# Mutating a minibinder against a YfiR family protein

## The starting design

The target was a YfiR family protein from Burkholderiaceae, possibly a single domain of it. A prediction model generated all the structures and binding outcomes described here; none was measured.

Target sequence: MPHGLRAPLACLVWLVCGATFGTALAQTPEAGATPNARDANVRQVVLGIISFTRWPAAPAKVRLCVVGNADYARDLLSGPLPSIGVPVEANRVPATEPAIGSLCDAVYLGAVSDTERRQLLANLAGHPVLTLSERSDSCTLGIMFCLNVDQERVTFDINLDTVARSGVRVHPNVLRLARKPGTP

Starting binder sequence: MSEREKEVYEVYFFGDDGRRRLVRIYEIDGELYIDVNGKRYKITDIQTVRDIMRLRERDDDDD

Modelled complex:
């Protein structure tokens, strides 16, 4: 087999291949720059909790307010949310917003100061608002659902006294979201 | 009582007392239950869990 016959055809292909390294360029890092699995899992659990929540006056869309320095909310804020039978719209709102209880149907809390947290909770009092926090220690601090976020899964703790005062109703099927069978 | 399809969910609950309580929840034929002191209670409202946890704490003192 003469080497020259195969080599020239391969060289012509590499000229085309040189023009076709666009396939590698079509696989740009920006196309794969979606939120990591952690942020996607947070989004899924948050939307699941919302789907099991009932407000006294059913909203035409659920207004999800992201408050404070949130480490895991990128996917919640990055565009149209998947349908859960009702539209959900996520927007950033300042922790000090005095009208937050009338502007929001749900609050997703990141890091805030103790003063901001107390002001936030005072402004939510008497309003039917679902409260979630990405910080697991928040359930001693007046939040209904407190996420436990790790690399592979999101679980949550629930403050049932906070739920009872919240003005919203939570369906018990929310508990199906918490932990998988067989986990110690 | 059907035992054909059981799944176990573990959830930590808090209340105003600041105590963190682990609760095991069983799914049987699409319904959720909690077991307290050998008795099984159907969860029909999320606040059922709160009431049953309070009952569990009283019964622990009697047993």
């Amino acid at each position: 087999m003469p080497h020259g016959l195969r080599a020239p055809l391969a060289c012509l292909v590499w000229l085309v291949c040189g023009a076709t390294f666009g396939t590698a360029l079509a696989q740009t890092p920006e196309a794969g720059a979606t939120p990591n699995a952690r942020d996607a899992n947070v989004r899924q659990v948050v939307l699941g909790i919302i789907s099991f929540t009932r407000w006294p006056a059913a909203p035409a869309k659920v207004r999800l307010c992201v408050v404070g320095n949130a480490d895991y909310a990128r996917d919640l804020l990055s565009g149209p949310l998947p349908s859960i039978g009702v539209p959900v719209e996520a927007n950033r709102v300042p922790a000090t917003e005095p009208a937050i209880g009338s502007l929001c149907d749900a609050v997703y809390l990141g890091a805030v100061s103790d003063t901001e947290r107390r002001q936030l909770l005072a402004n939510l009092a008497g309003h039917p608002v679902l409260t979630l926090s990405e910080r697991s220690d928040s359930c001693t601090l007046g939040i209904m659902f407190c996420l436990n976020v790790d690399q592979e899964r999101v679980t949550f703790d629930i403050n049932l006294d906070t739920v009872a005062r919240s003005g919203v109703r939570v369906h018990p099927n929310v508990l199906r979201l918490a932990r998988k069978p067989g986990t110690p | 009582m059907s035992e054909r399809e059981k799944e176990v969910y573990e959830v930590y609950f808090f209340g105003d007392d600041g105590r963190r309580r682990l609760v095991r929840i069983y799914e049987i034929d699409g319904e959720l239950y909690i077991d307290v002191n050998g008795k099984r209670y159907k969860i029909t409202d999320i606040q059922t869990v709160r009431d049953i946890m309070r009952l569990r704490e009283r019964d622990d003192d009697d047993d």

The 63-residue binder laid its first strand alongside a target strand, with Tyr12 and Phe14 making backbone hydrogen bonds to the target's Ile158 and Leu160. The binder's Phe13, Ile25, Ile46 and Val49 covered a hydrophobic patch that included the target's Ile158, Leu160 and Leu175. Nearby salt bridges joined the binder's Arg20, Glu27 and Arg50 to the target's Asp157, Arg176 and Asp161, respectively.

Each variant was built on, and compared with, the best design so far, called the current lead. Below, residues numbered up to 63 are the binder's, and all higher numbers are the target's.

## Variant 1: p.Val8Ile, p.Val11Phe, p.Asp16Arg

In this binder, these three mutations sharply reduced predicted binding. On the first strand, Ile8 remained peripheral, while Phe11 added the target's Phe156 to its hydrophobic neighbours. In the following loop, Arg16 gave up aspartate's salt bridge to the target's Arg165. Either the added bulk or the reversed charge may have been costly.

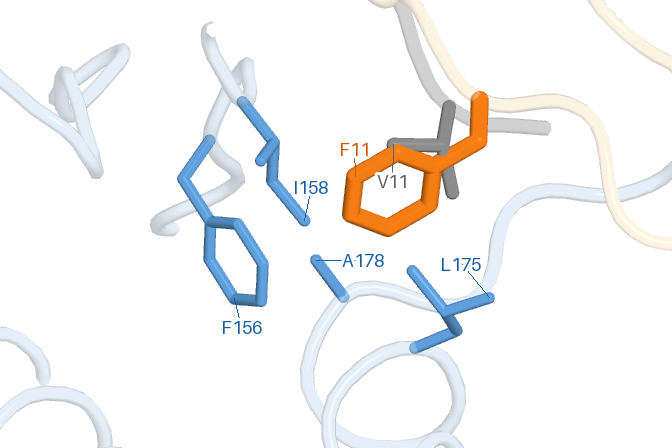
The p.Val11Phe site beside Phe156, Ile158 and Leu175, with the old side chain gray, the new one orange and target residues blue. Only one of the repeated predictions is pictured each time, with dashes for its possible hydrogen bonds; only those that persist from model to model count as bonds in the text.

## Variant 2: p.Tyr9Arg, p.Thr48Leu

When p.Tyr9Arg and p.Thr48Leu were applied, predicted binding went up. Tyr9, on the first strand, had rested against the target's Arg176 and Arg179. Arg9 instead hydrogen-bonded to the backbone of Arg176 and Ala178, plausibly because arginine is a long, flexible donor suited to exposed carbonyls. Helix position 48 made no lasting target contact with either side chain, though an indirect contribution remained possible. This variant became the current lead.

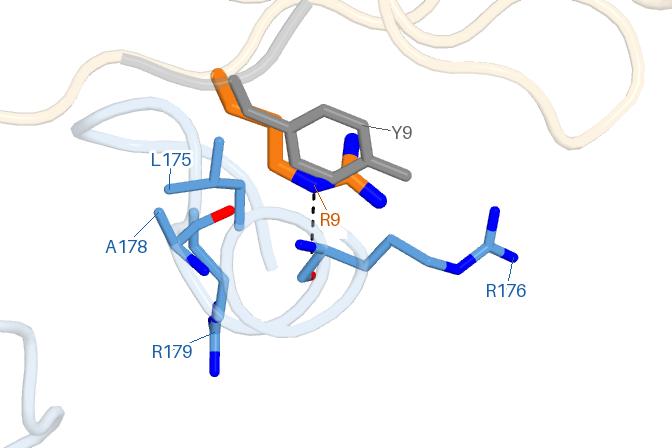
The p.Tyr9Arg site with target residues Leu175, Arg176, Ala178 and Arg179.

## Variant 3: p.Gly30Glu, p.Leu32Lys, p.Val49Ala

Against the current lead, this trio was predicted to be about equivalent, and it was not kept. On the third strand, Lys32 retained leucine's contact with the target's Pro172 and hydrogen-bonded to Asn173, but brought positive charge near Arg176, so gain and cost may have cancelled. Loop residue Glu30 stayed clear of the target, and Ala49 in the helix still reached Leu160.

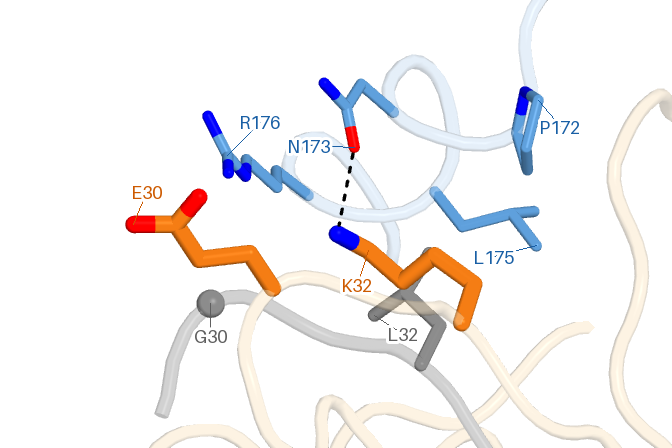
The p.Leu32Lys and p.Gly30Glu sites near target residues Pro172, Asn173 and Arg176.

## Variant 4: p.Gly15Ala, p.Arg20Pro, p.Arg50Glu

These mutations greatly weakened modelled binding. Pro20, in a loop, lost the salt bridge to the target's Asp157, and Glu50, in the helix, replaced attraction to Asp161 with like charge. Ala15 only grazed the target, as glycine had. The binder shifted position, probably because it no longer complemented these acidic residues.

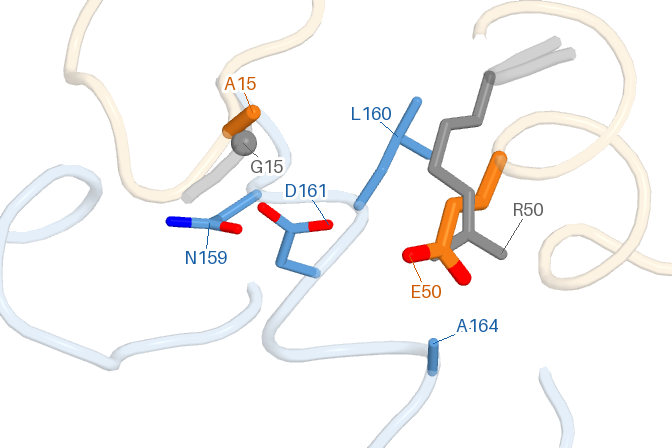
The p.Arg50Glu and p.Gly15Ala sites around target residues Asn159, Leu160 and Asp161.

## Variant 5: p.Arg20Leu, p.Ile25Tyr, p.Glu27Arg

With these substitutions applied, predicted binding went down. Leu20 could not pair with the target's Asp157. On the second strand, Tyr25 preserved the contact with Leu175, but Arg27 faced Arg176 with like charge where glutamate had formed a salt bridge. The binder's Arg9 also let go of Arg176 and Ala178. Poorer charge matching was a likely cause.

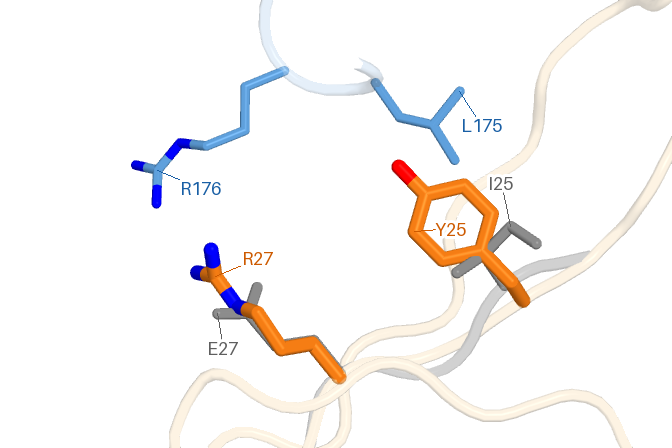
The p.Ile25Tyr and p.Glu27Arg sites beside target residues Leu175 and Arg176, with the old binder laid onto the new pose.

## Variant 6: p.Gly15Asp, p.Leu32Phe, p.Gln47Met

Compared with the current lead, this combination was predicted to bind more strongly. Leu32 had engaged only the target's Pro172, whereas the broader Phe32 also covered Asn173, Leu175 and Arg176. In the helix, Met47 traded glutamine's hydrogen bond to the Leu160 backbone for nonpolar contact with Leu160 and Val163, while still touching Ala164. The extra burial plausibly outweighed placing Asp15 near the like-charged Asp161. All three mutations were carried forward in the new lead.

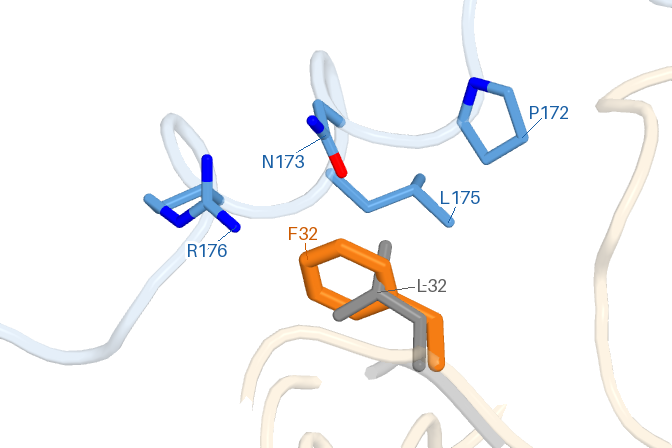
The p.Leu32Phe site with target residues Pro172, Asn173, Leu175 and Arg176.

## Variant 7: p.Ile25Val, p.Glu27Asp, p.Ile46Asp

Together, these mutations cut predicted binding severely. Ile46, in the helix, had nestled against the target's Val170 and Leu175, but Asp46 merely brushed His171. The shorter Asp27 lost the bridge to Arg176, although Val25 still reached Leu175. The binder moved, consistent with a carboxylate being poorly suited to a hydrophobic patch.

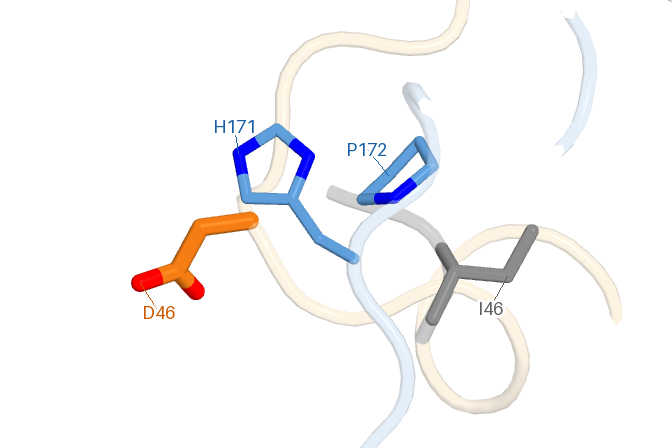
The p.Ile46Asp site near target residues His171 and Pro172, with the old binder laid onto the new pose.

## Variant 8: p.Phe14Tyr, p.Glu27Gln

When p.Phe14Tyr and p.Glu27Gln were introduced, computed binding stayed roughly flat, and the lead was unchanged. Tyr14 reproduced phenylalanine's backbone hydrogen bonds and its contacts with the target's Cys139, Thr140, Asp157 and Asn159. Neutral Gln27 gave up the salt bridge to Arg176, suggesting that this pairing was dispensable here.

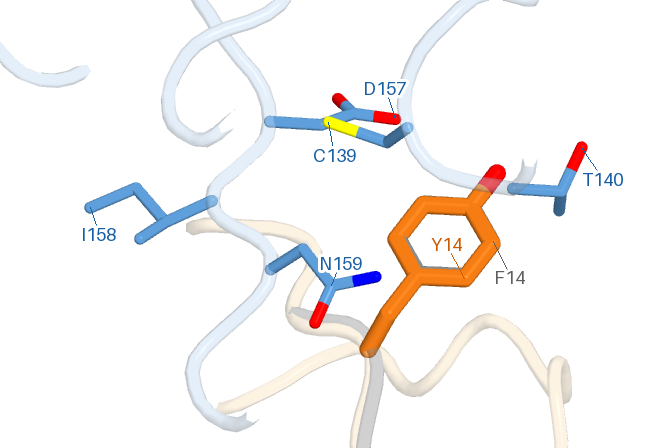
The p.Phe14Tyr site among target residues Cys139, Thr140, Asp157 and Asn159.

## Variant 9: p.Tyr12Ile, p.Phe14Tyr, p.Ile43Phe

Relative to the current lead, this set was weaker in the prediction. Ile12 and Tyr14 maintained the strand pairing, and Phe43, on the fourth strand, gained contact with the target's Pro172 and Leu175. However, the binder's Arg20 lost its bridge to Asp157, and Met47 left Leu160 and Val163. New packing may have come at the expense of existing interactions.

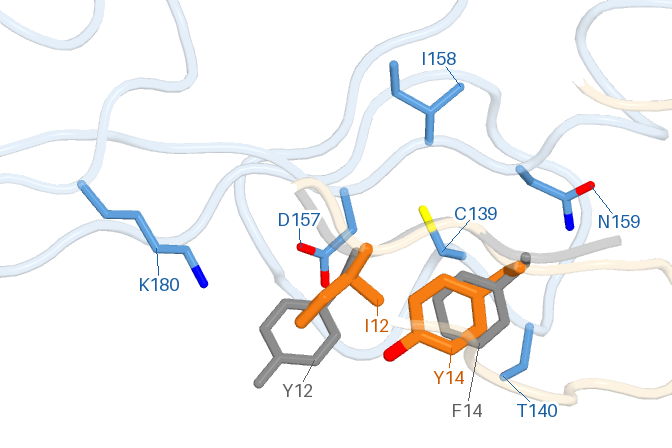
The p.Phe14Tyr and p.Tyr12Ile sites along target residues Asp157, Ile158 and Asn159.

## Variant 10: p.Tyr12Val, p.Phe13Tyr, p.Met53Leu

These changes markedly reduced modelled binding. Val12 kept tyrosine's contacts, and Leu53 lost only a glancing touch on the target's Leu160. Tyr13, however, no longer lay against Ile158, and the neighbouring Phe14 lost its backbone hydrogen bond to Leu160. The added hydroxyl may have fitted poorly in this nonpolar site.

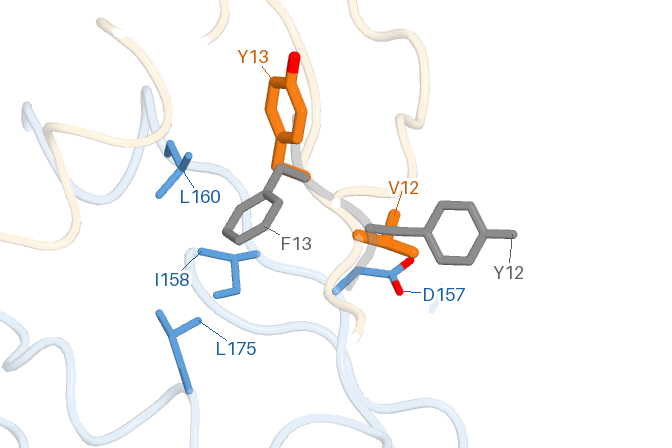
The p.Tyr12Val and p.Phe13Tyr sites with target residues Asp157, Ile158 and Leu160.

## Variant 11: p.Val8Trp, p.Asp16Val, p.Val49Ile

With this trio in place, predicted binding held about level, so the lead was retained. Trp8 reached the target's Pro181 at the edge of the interface, Val16 touched Asp161 without aspartate's like charge, and Ile49 met Leu160 as valine had. The binder's Arg9 lost some packing against Arg176, perhaps offsetting any gain.

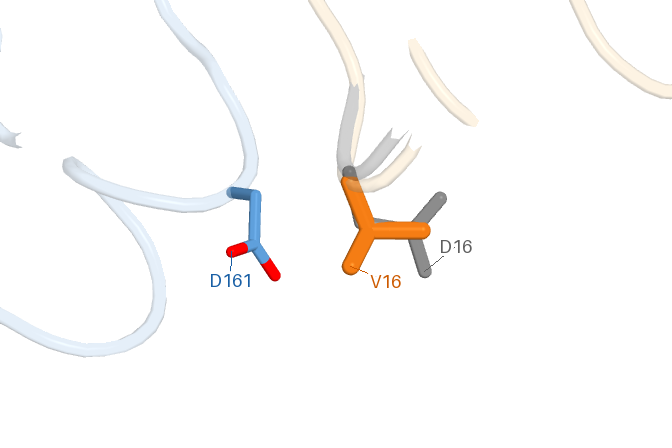
The p.Asp16Val site beside the target's Asp161.

## Variant 12: p.Asp16His, p.Met47Tyr, p.Val49Tyr

Measured against the current lead in the model, this variant was predicted to be far weaker. Tyr47 held only the target's Ala164, abandoning Leu160 and Val163, while Tyr49 extended from Leu160 to Leu175. His16 made only faint contact with Asp161. Two large rings may have been too much for this face of the helix.

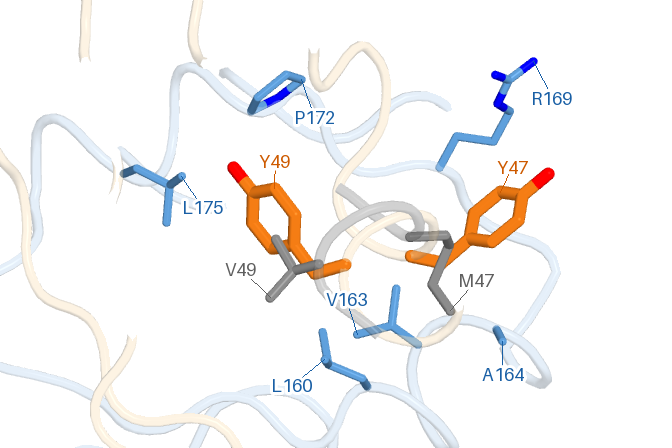
The p.Met47Tyr and p.Val49Tyr sites near target residues Leu160, Val163, Ala164 and Leu175.

## Variant 13: p.Tyr12Lys, p.Phe14Ile, p.Met47Ala

In this binder, these substitutions lowered predicted binding. The strand's backbone hydrogen bonds survived, but Lys12 formed no salt bridge with the adjacent target Asp157. Ile14 fell short of Thr140, and Ala47 of Leu160 and Val163. The smaller side chains probably buried less target surface.

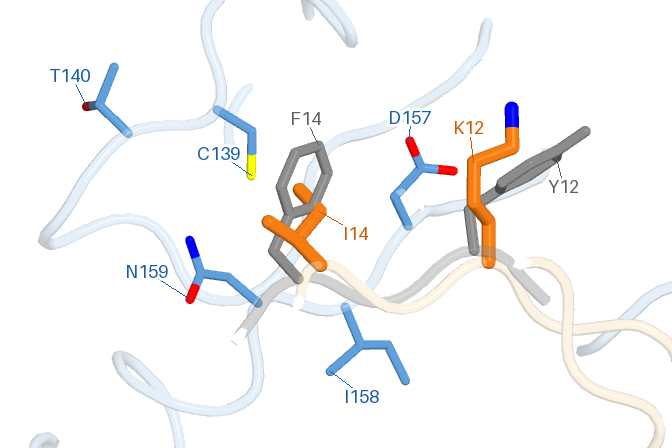
The p.Phe14Ile and p.Tyr12Lys sites with target residues Cys139, Thr140 and Asp157.

## Variant 14: p.Arg9Asp, p.Gly18Ser, p.Met47Leu

When these mutations were applied, computed binding fell steeply. Leu47 preserved methionine's contacts, and loop residue Ser18 settled against the target's Thr140. Asp9 touched Arg179 but lost arginine's hydrogen bonds to the backbone of Leu175 and Arg176. That loss seemed the likeliest cause, since a carboxylate cannot donate to carbonyls.

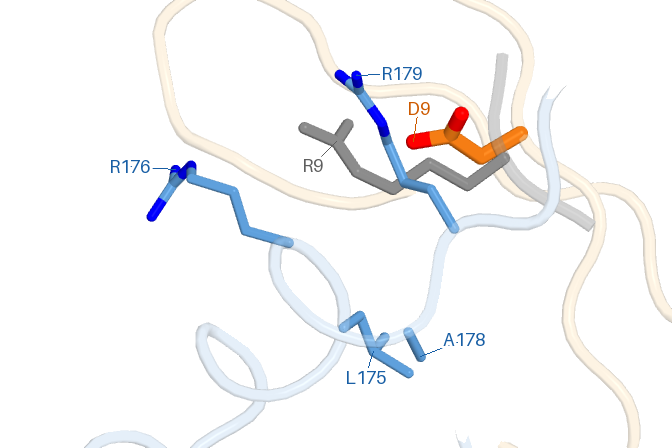
The p.Arg9Asp site with target residues Leu175, Arg176, Ala178 and Arg179.

## Variant 15: p.Phe14Tyr, p.Arg20Tyr

Beside the current lead, this pair was predicted to bind much more weakly. Tyr14 again matched phenylalanine's contacts, whereas Tyr20 lost the salt bridge to the target's Asp157 and found no stable partner. Because Tyr14 had been tolerated in variant 8, the loss of Arg20 was the more probable explanation.

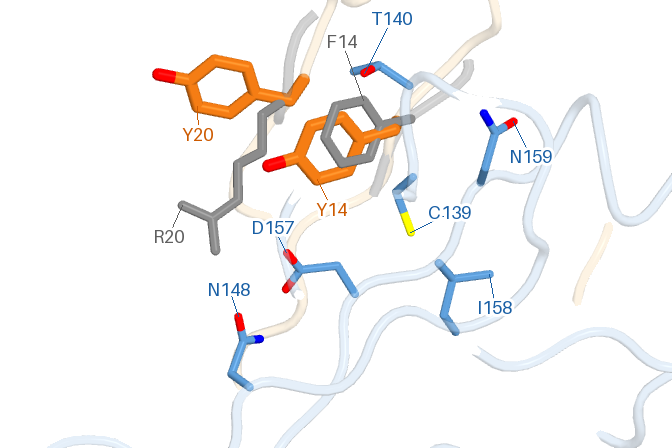
The p.Phe14Tyr and p.Arg20Tyr sites near target residues Cys139, Thr140 and Asp157.

## Variant 16: p.Phe13Asp, p.Glu27Ser

These two mutations strongly reduced predicted binding. Asp13 hydrogen-bonded to the target's Leu160 backbone but left Ile158, and the binder's Phe14 lost its backbone pairing. Ser27 forfeited the bridge to Arg176. As that bridge had seemed dispensable in variant 8, a charge in the hydrophobic centre was probably the greater problem.

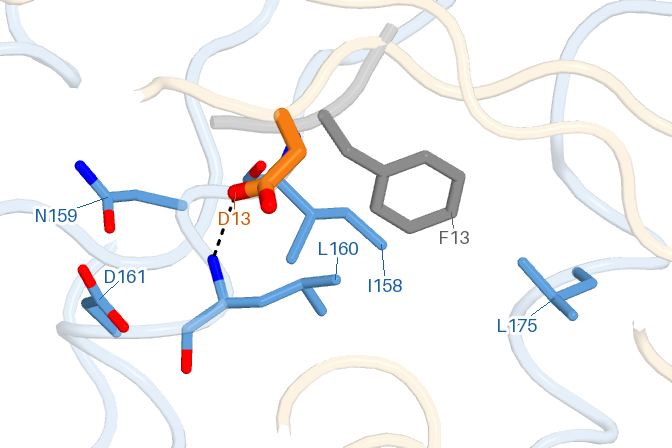
The p.Phe13Asp site among target residues Ile158, Leu160 and Leu175.

## Variant 17: p.Phe13Trp, p.Phe32His

With p.Phe13Trp and p.Phe32His applied, modelled binding dropped a long way. Trp13, like tyrosine and aspartate before it, kept the target's Leu160 but lost Ile158, suggesting that shape mattered as well as hydrophobicity. The smaller, more polar His32 retained Asn173 and Leu175 but released Pro172 and Arg176.

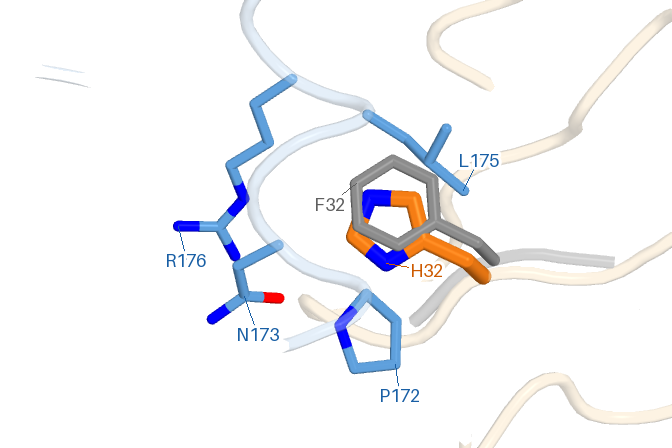
The p.Phe32His site with target residues Pro172, Asn173, Leu175 and Arg176.

## Variant 18: p.Arg9Tyr, p.Met47Ile, p.Arg50Gln

Against the current lead, this combination was predicted to be weaker. Tyr9 lay along the target's Leu175, Arg176 and Lys180 without arginine's hydrogen bonds. Branched Ile47 reached only Ala164, and Gln50 kept Leu160 but lost the salt bridge to Asp161. Any of these losses could have contributed.

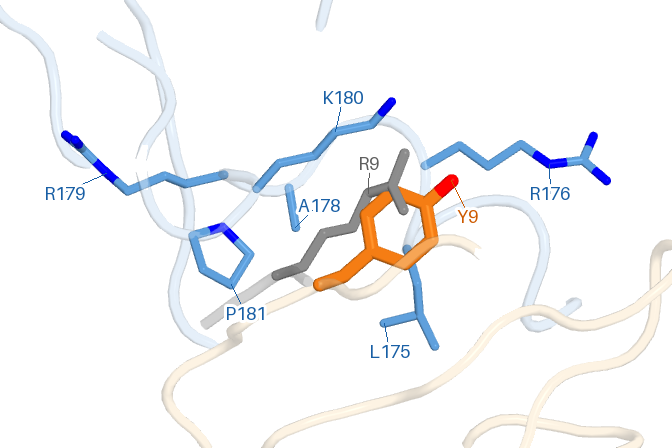
The p.Arg9Tyr site near target residues Leu175, Arg176 and Lys180.

## The final design

Variant 6 was the best design overall, carrying p.Tyr9Arg, p.Gly15Asp, p.Leu32Phe, p.Gln47Met and p.Thr48Leu. It was predicted to bind far better than the starting design, with a confidently modelled interface.

Final binder sequence: MSEREKEVREVYFFDDDGRRRLVRIYEIDGEFYIDVNGKRYKITDIMLVRDIMRLRERDDDDD

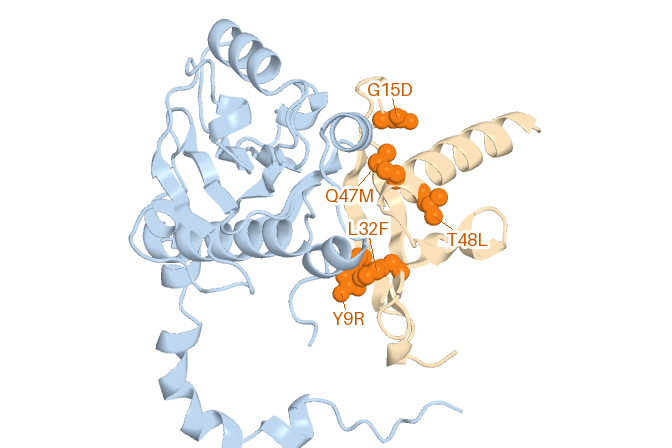
The final complex, with the target pale blue, the binder pale orange and side chains that differ from the start shown as orange spheres.

## What this target wants from a binder

The predictions favored a binder strand paired with the target's Ile158 and Leu160, carrying phenylalanine at position 13 and phenylalanine or tyrosine at 14. Around it, they favored nonpolar coverage: Phe32 over Pro172 to Arg176, Ile46 against Val170 and Leu175, flexible Met47 across Leu160, Val163 and Ala164, and a small or medium aliphatic residue at 49.

The preferred polar anchors were arginines: Arg9 for the target backbone around Arg176, Arg20 for Asp157, and Arg50 for Asp161. The binder's Glu27 salt bridge appeared less important.

The predictions disfavored acidic residues at binder positions 9, 13, 46 and 50, larger rings at 13, paired tyrosines at 47 and 49, and replacement of Arg20. Since mutations always came in groups, these preferences remained inferences rather than isolated effects.